Side-chain replacements in a nanobody against a TlpA family reductase

The target was the TlpA family protein disulfide reductase of Mucilaginibacter segetis.

Target sequence: MLKGRNIKTDYSKNQYTLINFWASYCVPCRQENADLRQLYDKYKNKGFNIVSISIDENKDYWRQASRQDSIPWLNIAELTEQQGSKNIKNFAVKIIPSNYLIDSKGRIIAKDVSFTDLKKQVSENIE

Starting nanobody, numbered sequentially along the chain: QVQLQESGGGLVQPGGSLRLSCAASGTTRRIYGMGWYRQAPGKERELVASILSGYPPEYAESVEGRFTISRDNVKNTLYLQMNSLKPEDTAMYYCRDPLRLSWGQGTQVTVSS

In silico complex, binder last:
């Protein structure tokens, strides 16, 4: 339960962490989840991590979409009105889908990276 | 950045009708989740109706059967058809997308005999 705080994750445990903003009603987000799952399954123990943050306000819609998309990584929702979301404010999220690619030192190294570029970055630079 | 403009409010007698519009401009992704809210003087804002992609429209109990939310994806416009208006529907009405962190000026609806 991360209400009222930023996501606590240890970026130093992974070479890359993708912070992914989505919602159950966001059609392109739903399509992207399948691509991310295949990449995550291949690299999850090799230095690549994903954290998804849902902007849903309806818990059932978020849970059902999460199950339908078979999301295996940390997937959280604040379940508050958008104006009360700390993560939307802290990451300056203006539209979804959106993402941030973060290195092991917690530095943002890319914003709104395409799946193609993400896959290339991960596959070419994780040893 | 999405810009939202509410319009269509006014003064109407009980039993009357109004149609509110919310025109969205800027980037296009905001259509996936939109809603109408209202705030009467001295009251907290409340959700009136919402329309989310992949889900049926939802309504507050107090307006169900009288109000209809709809959208025109070509014009990128959200509507609220309000029928059988009552004095308790008097409020400032706002539309909202998921990423709007502040409230605009809204459009005033006043139901008075």
């Amino acid at each position: 339960m991360l209400k009222g705080r930023n996501i606590k994750t240890d970026y130093s445990k992974n070479q890359y962490t993708l912070i992914n903003f989505w919602a159950s009603y966001c059609v392109p987000c739903r399509q992207e989840n399948a691509d991310l799952r295949q990449l995550y399954d291949k690299y999850k123990n090799k230095g690549f991590n994903i954290v998804s943050i849902s902007i849903d306000e309806n818990k059932d819609y978020w849970r059902q979409a999460s199950r339908q998309d078979s999301i295996p990584w940390l997937n959280i929702a604040e379940l508050t009105e958008q104006q009360g979301s700390k993560n939307i404010k802290n990451f300056a999220v203006k539209i979804i889908p959106s993402n941030y690619l973060i290195d092991s030192k917690g530095r943002i190294i890319a914003k709104d990276v395409s799946f193609t570029d993400l896959k290339k970055q991960v596959s070419e630079n994780i040893e | 950045q999405v810009q939202l403009q509410e319009s269509g409010g006014g003064l109407v007698q009980p039993g009357g009708s109004l149609r509110l519009s919310c025109a969205a401009s800027g980037t296009t992704r905001r259509i996936y989740g939109m809603g109408w809210y209202r705030q009467a003087p001295g009251k907290e804002r409340e959700l009136v109706a919402s329309i989310l992609s992949g889900y049926p429209p939802e309504y507050a109990e107090s307006v169900e059967g009288r109000f209809t939310i709809s959208r025109d994806n070509v014009k990128n416009t959200l509507y609220l058809q309000m029928n059988s208006l009552k004095p308790e529907d008097t409020a400032m009405y706002y539309c909202r997308d998921p990423l709007r962190l502040s409230w605009g000026q809204g459009t005033q609806v006043t139901v008075s005999s």

All structures and binding effects described here were computed, and would need to be confirmed by experiment.

1. With G33M, Y55W and L99F, the binder was predicted to hold the target less firmly than the starting design, which remained the reference. In that design, CDR1 residue Gly33 grazed target Tyr25, CDR2 residue Tyr55 hydrogen-bonded to target Ser24, and CDR3 residue Leu99 rested against target Ile55, Lys94 and Ile95. All three replacements added bulk, so crowding was plausible, but the variant could not be placed reliably on the target.

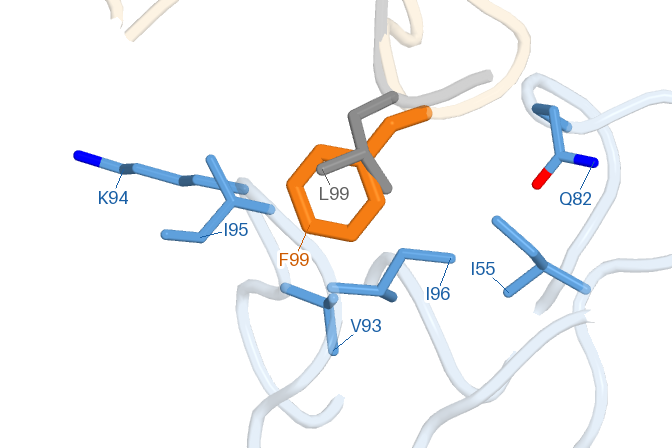
L99F overlaid on the reference pose near target Ile55, Lys94 and Ile95, with the old side chain gray, the new one orange and target residues blue. Only one of the repeated predictions is pictured each time, with dashes for its possible hydrogen bonds; the description keeps to bonds found in a majority of the models.

2. Predicted binding by the Y32R, G33I, R96H variant trailed that of the reference. The ring of binder Tyr32 had covered target Tyr25, Cys26, Val27 and Pro28, while Arg96 in CDR3 had leaned on target Gln82. A charged arginine may have suited that largely nonpolar stretch poorly, although no dependable complex emerged to test the idea.

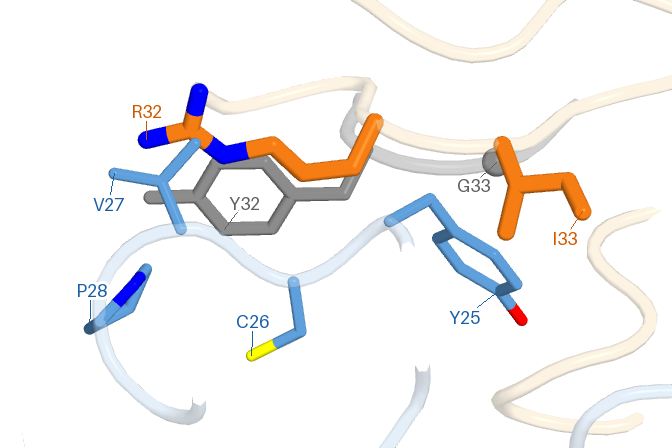
Y32R and G33I overlaid on the reference pose beside target Tyr25, Cys26, Val27 and Pro28.

3. Following Y32W and L99T, the binder was expected to bind about as tightly as the reference. Trp32 covered the same target residues as tyrosine had. Thr99 exchanged leucine's partners for target Tyr25 and Ile96, forming a hydrogen bond between its backbone and that of Ile96, and binder Arg100 took up contact with target Ile95. The rearrangement brought no net advantage, and neither replacement was kept.

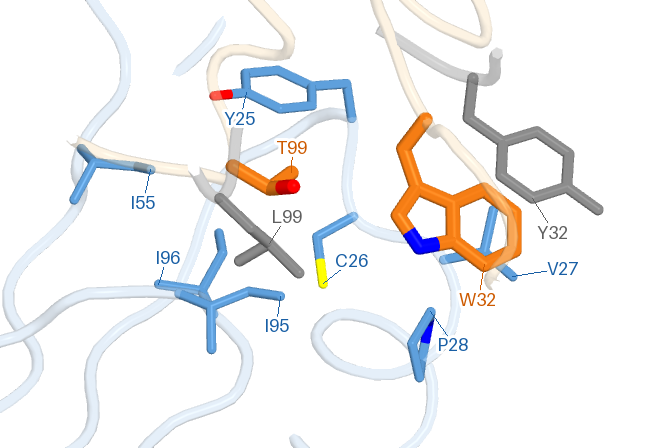
L99T and Y32W near target Tyr25, Val27 and Ile96, with the old binder overlaid on the new pose.

4. With G33V, P98V and L99I, computed affinity decreased. Binder Pro98 had sat against target Tyr25 and Gln82. Three side chains branched close to the backbone, two of them replacing conformationally distinctive glycine and proline, could have reshaped CDR1 and CDR3. The variant's position on the target was too uncertain to show this.

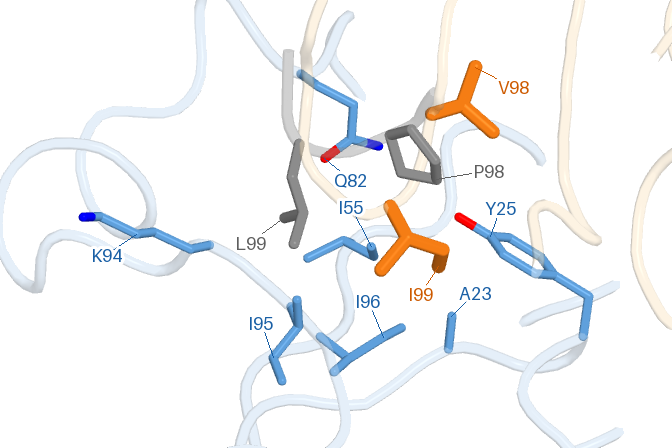
L99I and P98V overlaid on the reference pose near target Tyr25, Ile55, Gln82 and Ile95.

5. With L52I, Y55F and R96L, the modelled binder held the target less firmly. Binder Leu52 and Tyr55 had both pressed against the rings of target Tyr25 and Tyr61. Phenylalanine lacks the hydroxyl that presumably bonded to target Ser24, which suggested one cost. No trustworthy arrangement was found, however, and either accompanying replacement could have contributed.

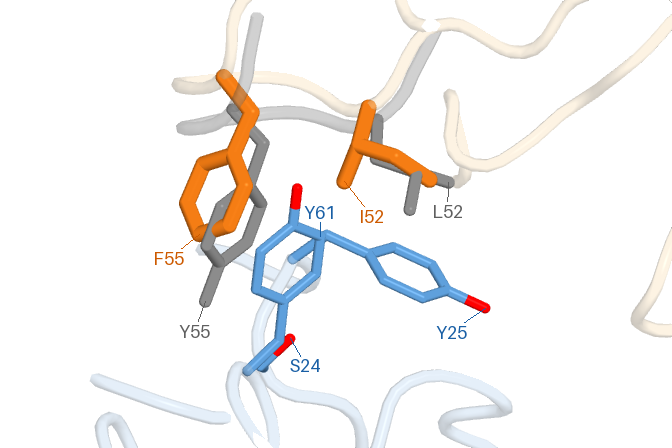
Y55F and L52I overlaid on the reference pose beside target Ser24, Tyr25 and Tyr61.

6. Predicted binding by the T27M, Y55R variant fell short of the reference. Binder Thr27 had made no lasting contact, whereas Tyr55 had engaged target Ser24, Tyr25 and Tyr61. Loss of the tyrosine was therefore the likelier cause, though the replacements were not separated and the new contacts remained undefined.

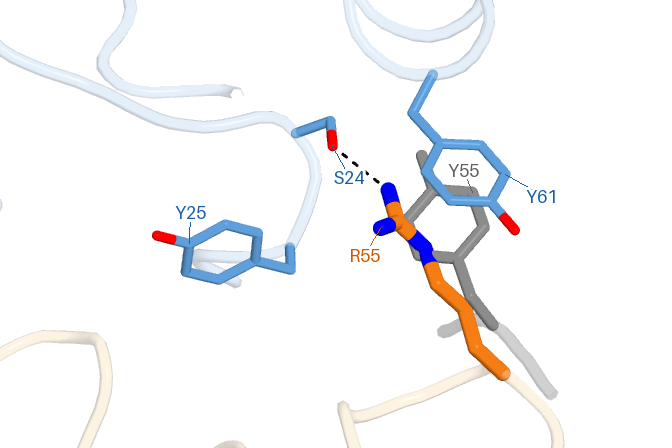
Y55R beside target Ser24, Tyr25 and Tyr61.

7. Following Y32D and L52I, the binder was expected to bind less tightly. Aspartate put a short, charged group in place of the ring that had covered target Tyr25 through Pro28, and isoleucine altered the shape presented to target Tyr25 and Tyr61. Removing water from a carboxylate beside nonpolar groups is costly, which offered a possible explanation in the absence of a reliable complex.

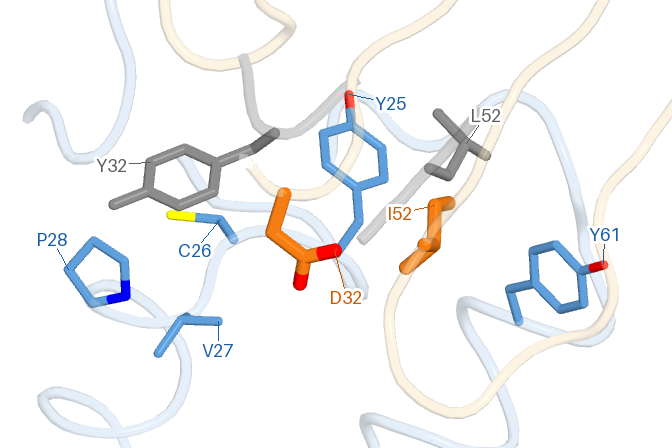
Y32D and L52I with target Tyr25, Val27, Pro28 and Tyr61.

8. With G33E and L99W, estimated affinity fell. Glutamate added size and charge near target Tyr25, while tryptophan enlarged the side chain that had met target Ile55, Lys94 and Ile95. Like every earlier variant lacking binder Gly33, this one had no well-defined binding mode. That pattern suggested little room at position 33, although the glycine was never replaced alone.

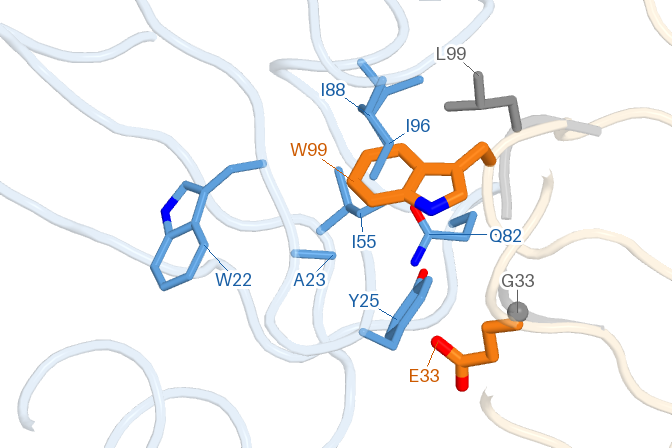
L99W and G33E overlaid on the reference pose near target Trp22, Tyr25, Ile55 and Ile96.

9. With Y32W and P98K, the binder was predicted to hold the target far more firmly, and this variant became the reference. Where proline had simply rested on target Tyr25 and Gln82, Lys98 made backbone hydrogen bonds to both and a salt bridge to target Glu57. Binder Leu99 left target Lys94 and Ile95, met Tyr25 and Cys26, and bonded backbone to backbone with Ile96. Binder Trp32 retained only target Val27 and Pro28, and binder Ser53 lost its close fit to Tyr25. Lysine supplies both a positive charge and the backbone NH that proline lacks, so the new polar contacts offered a plausible explanation, though neither replacement was tested alone.

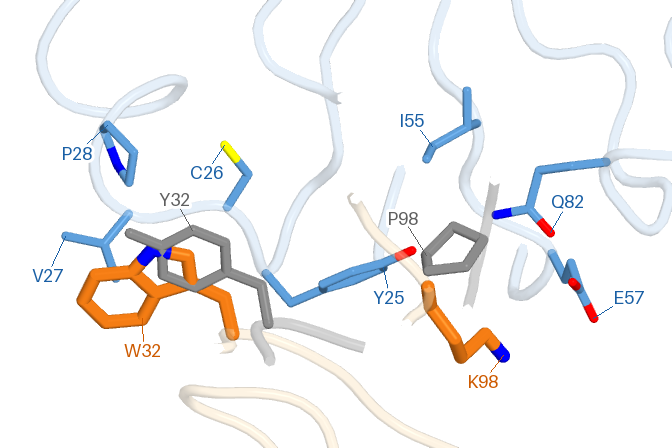
Y32W and P98K with target Tyr25, Val27, Pro28, Glu57 and Gln82.

10. Computed binding by the W32N, P56V variant trailed that of the new reference. Asn32 only brushed target Tyr25 and Val27, giving up tryptophan's cover of Val27 and Pro28. Binder position 56 stayed at the fringe of target Tyr61, while binder Leu101 lost contact with target Gln82. The result was consistent with a need for a broad ring at position 32.

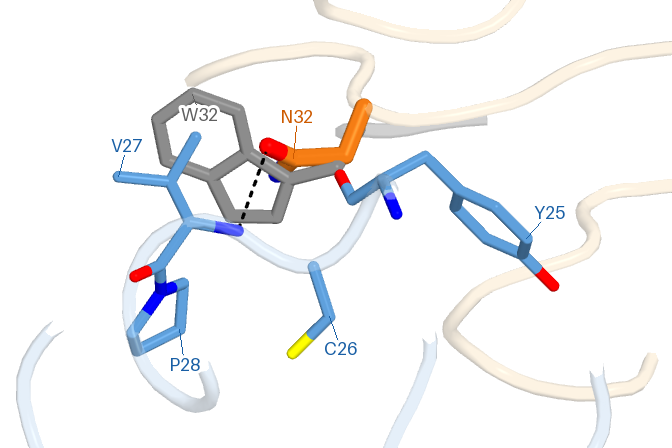
W32N beside target Tyr25, Cys26, Val27 and Pro28.

11. Following L52E and R96M, the binder was expected to bind far less tightly. Glutamate introduced a charge where Leu52 had lain against target Tyr25 and Tyr61, and methionine removed the polar group of Arg96, a residue that had hydrogen-bonded to target Gln82. Either could have been costly, and the variant yielded no credible complex.

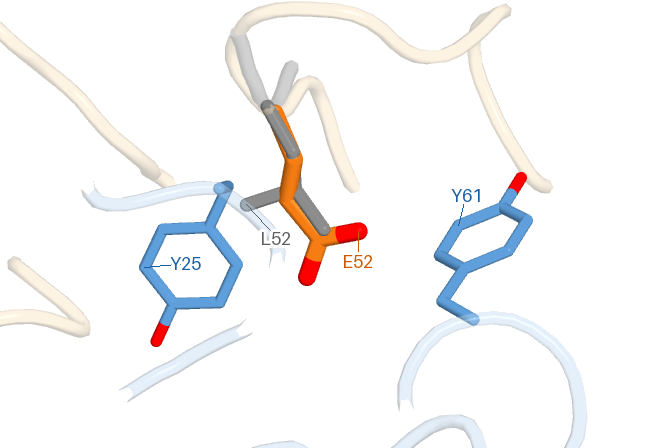
L52E beside target Tyr25 and Tyr61.

12. With Y55M and L101I, predicted affinity decreased sharply. Methionine could reproduce neither the ring nor the hydroxyl of binder Tyr55. In CDR3, Leu101 had fitted against target Gln82, Ile88, Val93 and Lys94, where even a shifted branch point might have mattered. The new contacts could not be established, so the loss could not be apportioned.

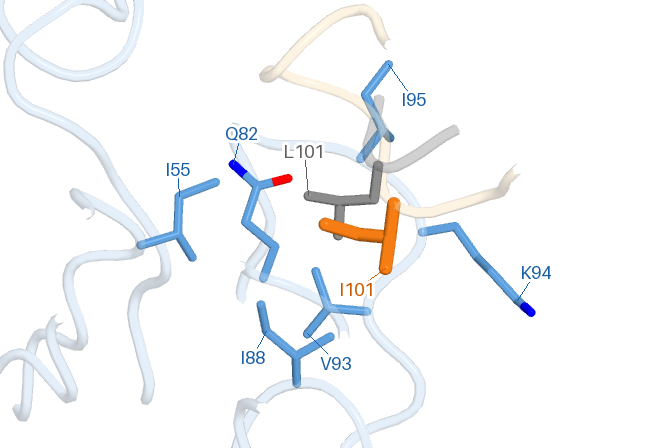
L101I among target Gln82, Ile88, Val93 and Lys94.

13. With W32Y, K98Y and L99T, the modelled binder held the target more firmly, and all three replacements entered the reference. Tyr32 preserved the contacts with target Val27 and Pro28. Tyr98 lay against target Tyr25 and kept the backbone bond to Gln82, but gave up the bond to Tyr25 and lysine's salt bridge. Thr99 retained the backbone pairing with target Ile96 while leaving Cys26, and binder Glu58 lost a hydrogen bond to target Asn58. These changes did not explain the gain, although a salt bridge from binder Arg96 meant that target Glu57 still had a partner.

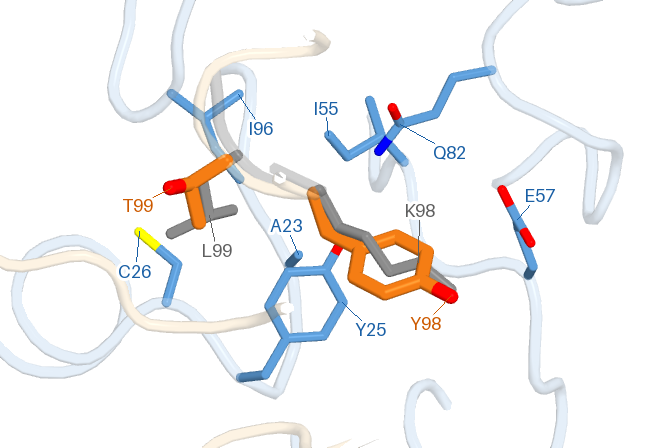
L99T and K98Y with target Tyr25, Glu57, Gln82 and Ile96.

14. Predicted binding by the R29Y, Y98K variant surpassed that of the reference, and both replacements were carried forward. Lys98 recovered its salt bridge to target Glu57 and its backbone bond to Tyr25, and binder Glu58 again reached target Asn58. Binder Arg96 surrendered its own bridge to Glu57 and its close fit against Gln82. Position 29 in CDR1 made no persistent contact as either residue. The visible gains thus centred on lysine, but an indirect contribution from Tyr29 could not be excluded.

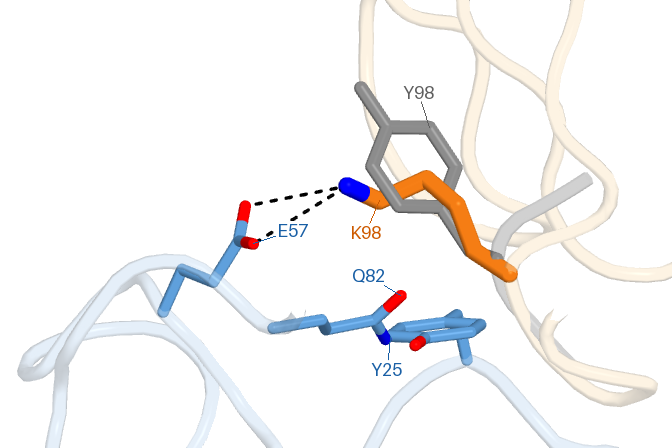
Y98K with target Tyr25, Glu57 and Gln82.

15. Following S53G and R96W, the binder was expected to bind about as tightly as the reference, which was retained. Binder position 53 remained marginal. Trp96 kept a hydrogen bond to target Gln82 and spread over Gln82 and Gln83, while binder Tyr37 bonded to Gln83 and binder Tyr32 reached target Tyr25. These gains may have been offset as binder Lys98 lost its backbone bond to Gln82 and binder Glu58 its close fit against target Tyr61.

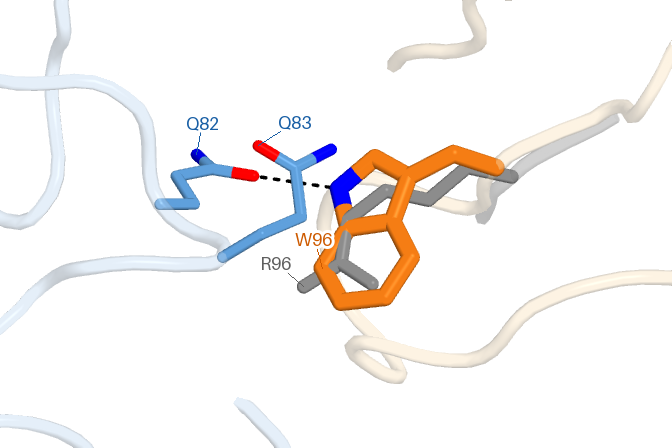
R96W beside target Gln82 and Gln83.

16. With Y32W and S53E, computed affinity declined. Trp32 added target Tyr25 and Cys26 to the existing contacts with Val27 and Pro28, while Glu53, like serine, only skimmed target Tyr25 and Val27. The contacts alone did not account for the decline. Since tryptophan had been tolerated earlier, an unpaired charge beside nonpolar surface was a reasonable but unproven suspect.

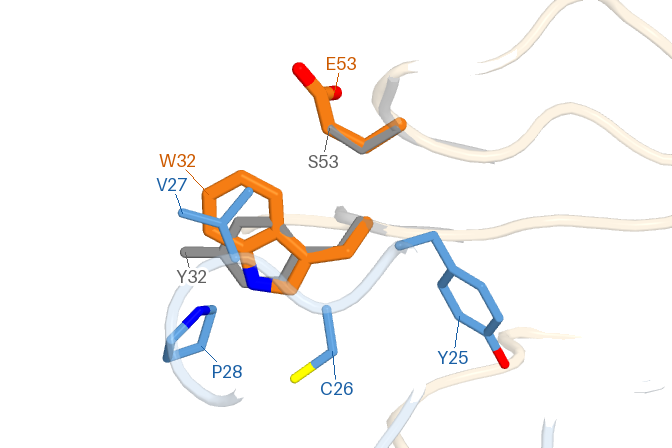
Y32W and S53E beside target Tyr25, Cys26, Val27 and Pro28.

The best design overall was variant 14, which differed from the start by R29Y, P98K and L99T and was predicted to bind far better.

Final sequence: QVQLQESGGGLVQPGGSLRLSCAASGTTYRIYGMGWYRQAPGKERELVASILSGYPPEYAESVEGRFTISRDNVKNTLYLQMNSLKPEDTAMYYCRDKTRLSWGQGTQVTVSS

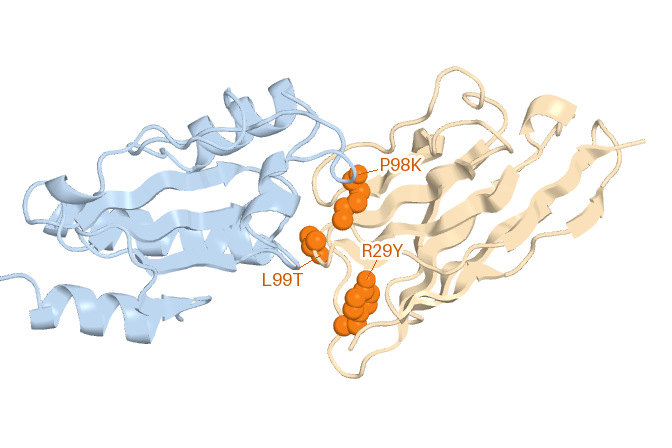
The final complex, with the target pale blue, the binder pale orange and the side chains introduced by R29Y, P98K and L99T as orange spheres.

The predictions favored a binder that combined nonpolar contacts around target Tyr25 with polar bonds from CDR3. In CDR1, this meant tyrosine or tryptophan at position 32 over target Val27 and Pro28, followed by glycine. In CDR2, it meant Leu52 and Tyr55 against target Tyr25 and Tyr61, with hydrogen bonds from binder Tyr55 to target Ser24 and from binder Glu58 to target Asn58 and Tyr61.

In CDR3, the favored arrangement had Lys98 paired with target Glu57, although tyrosine also served at position 98. It included Thr99 bonded through its backbone to target Ile96, and Leu101 against target Ile88, Val93 and Lys94. Binder position 96 accepted arginine or tryptophan, both large hydrogen-bond donors, opposite target Gln82.

The predictions disfavored variants with nonaromatic residues at binder position 32, bulky residues at 33, acidic residues at 52 or 53, or any tested substitute for Tyr55. Because replacements always came in groups, each of these preferences remained an inference.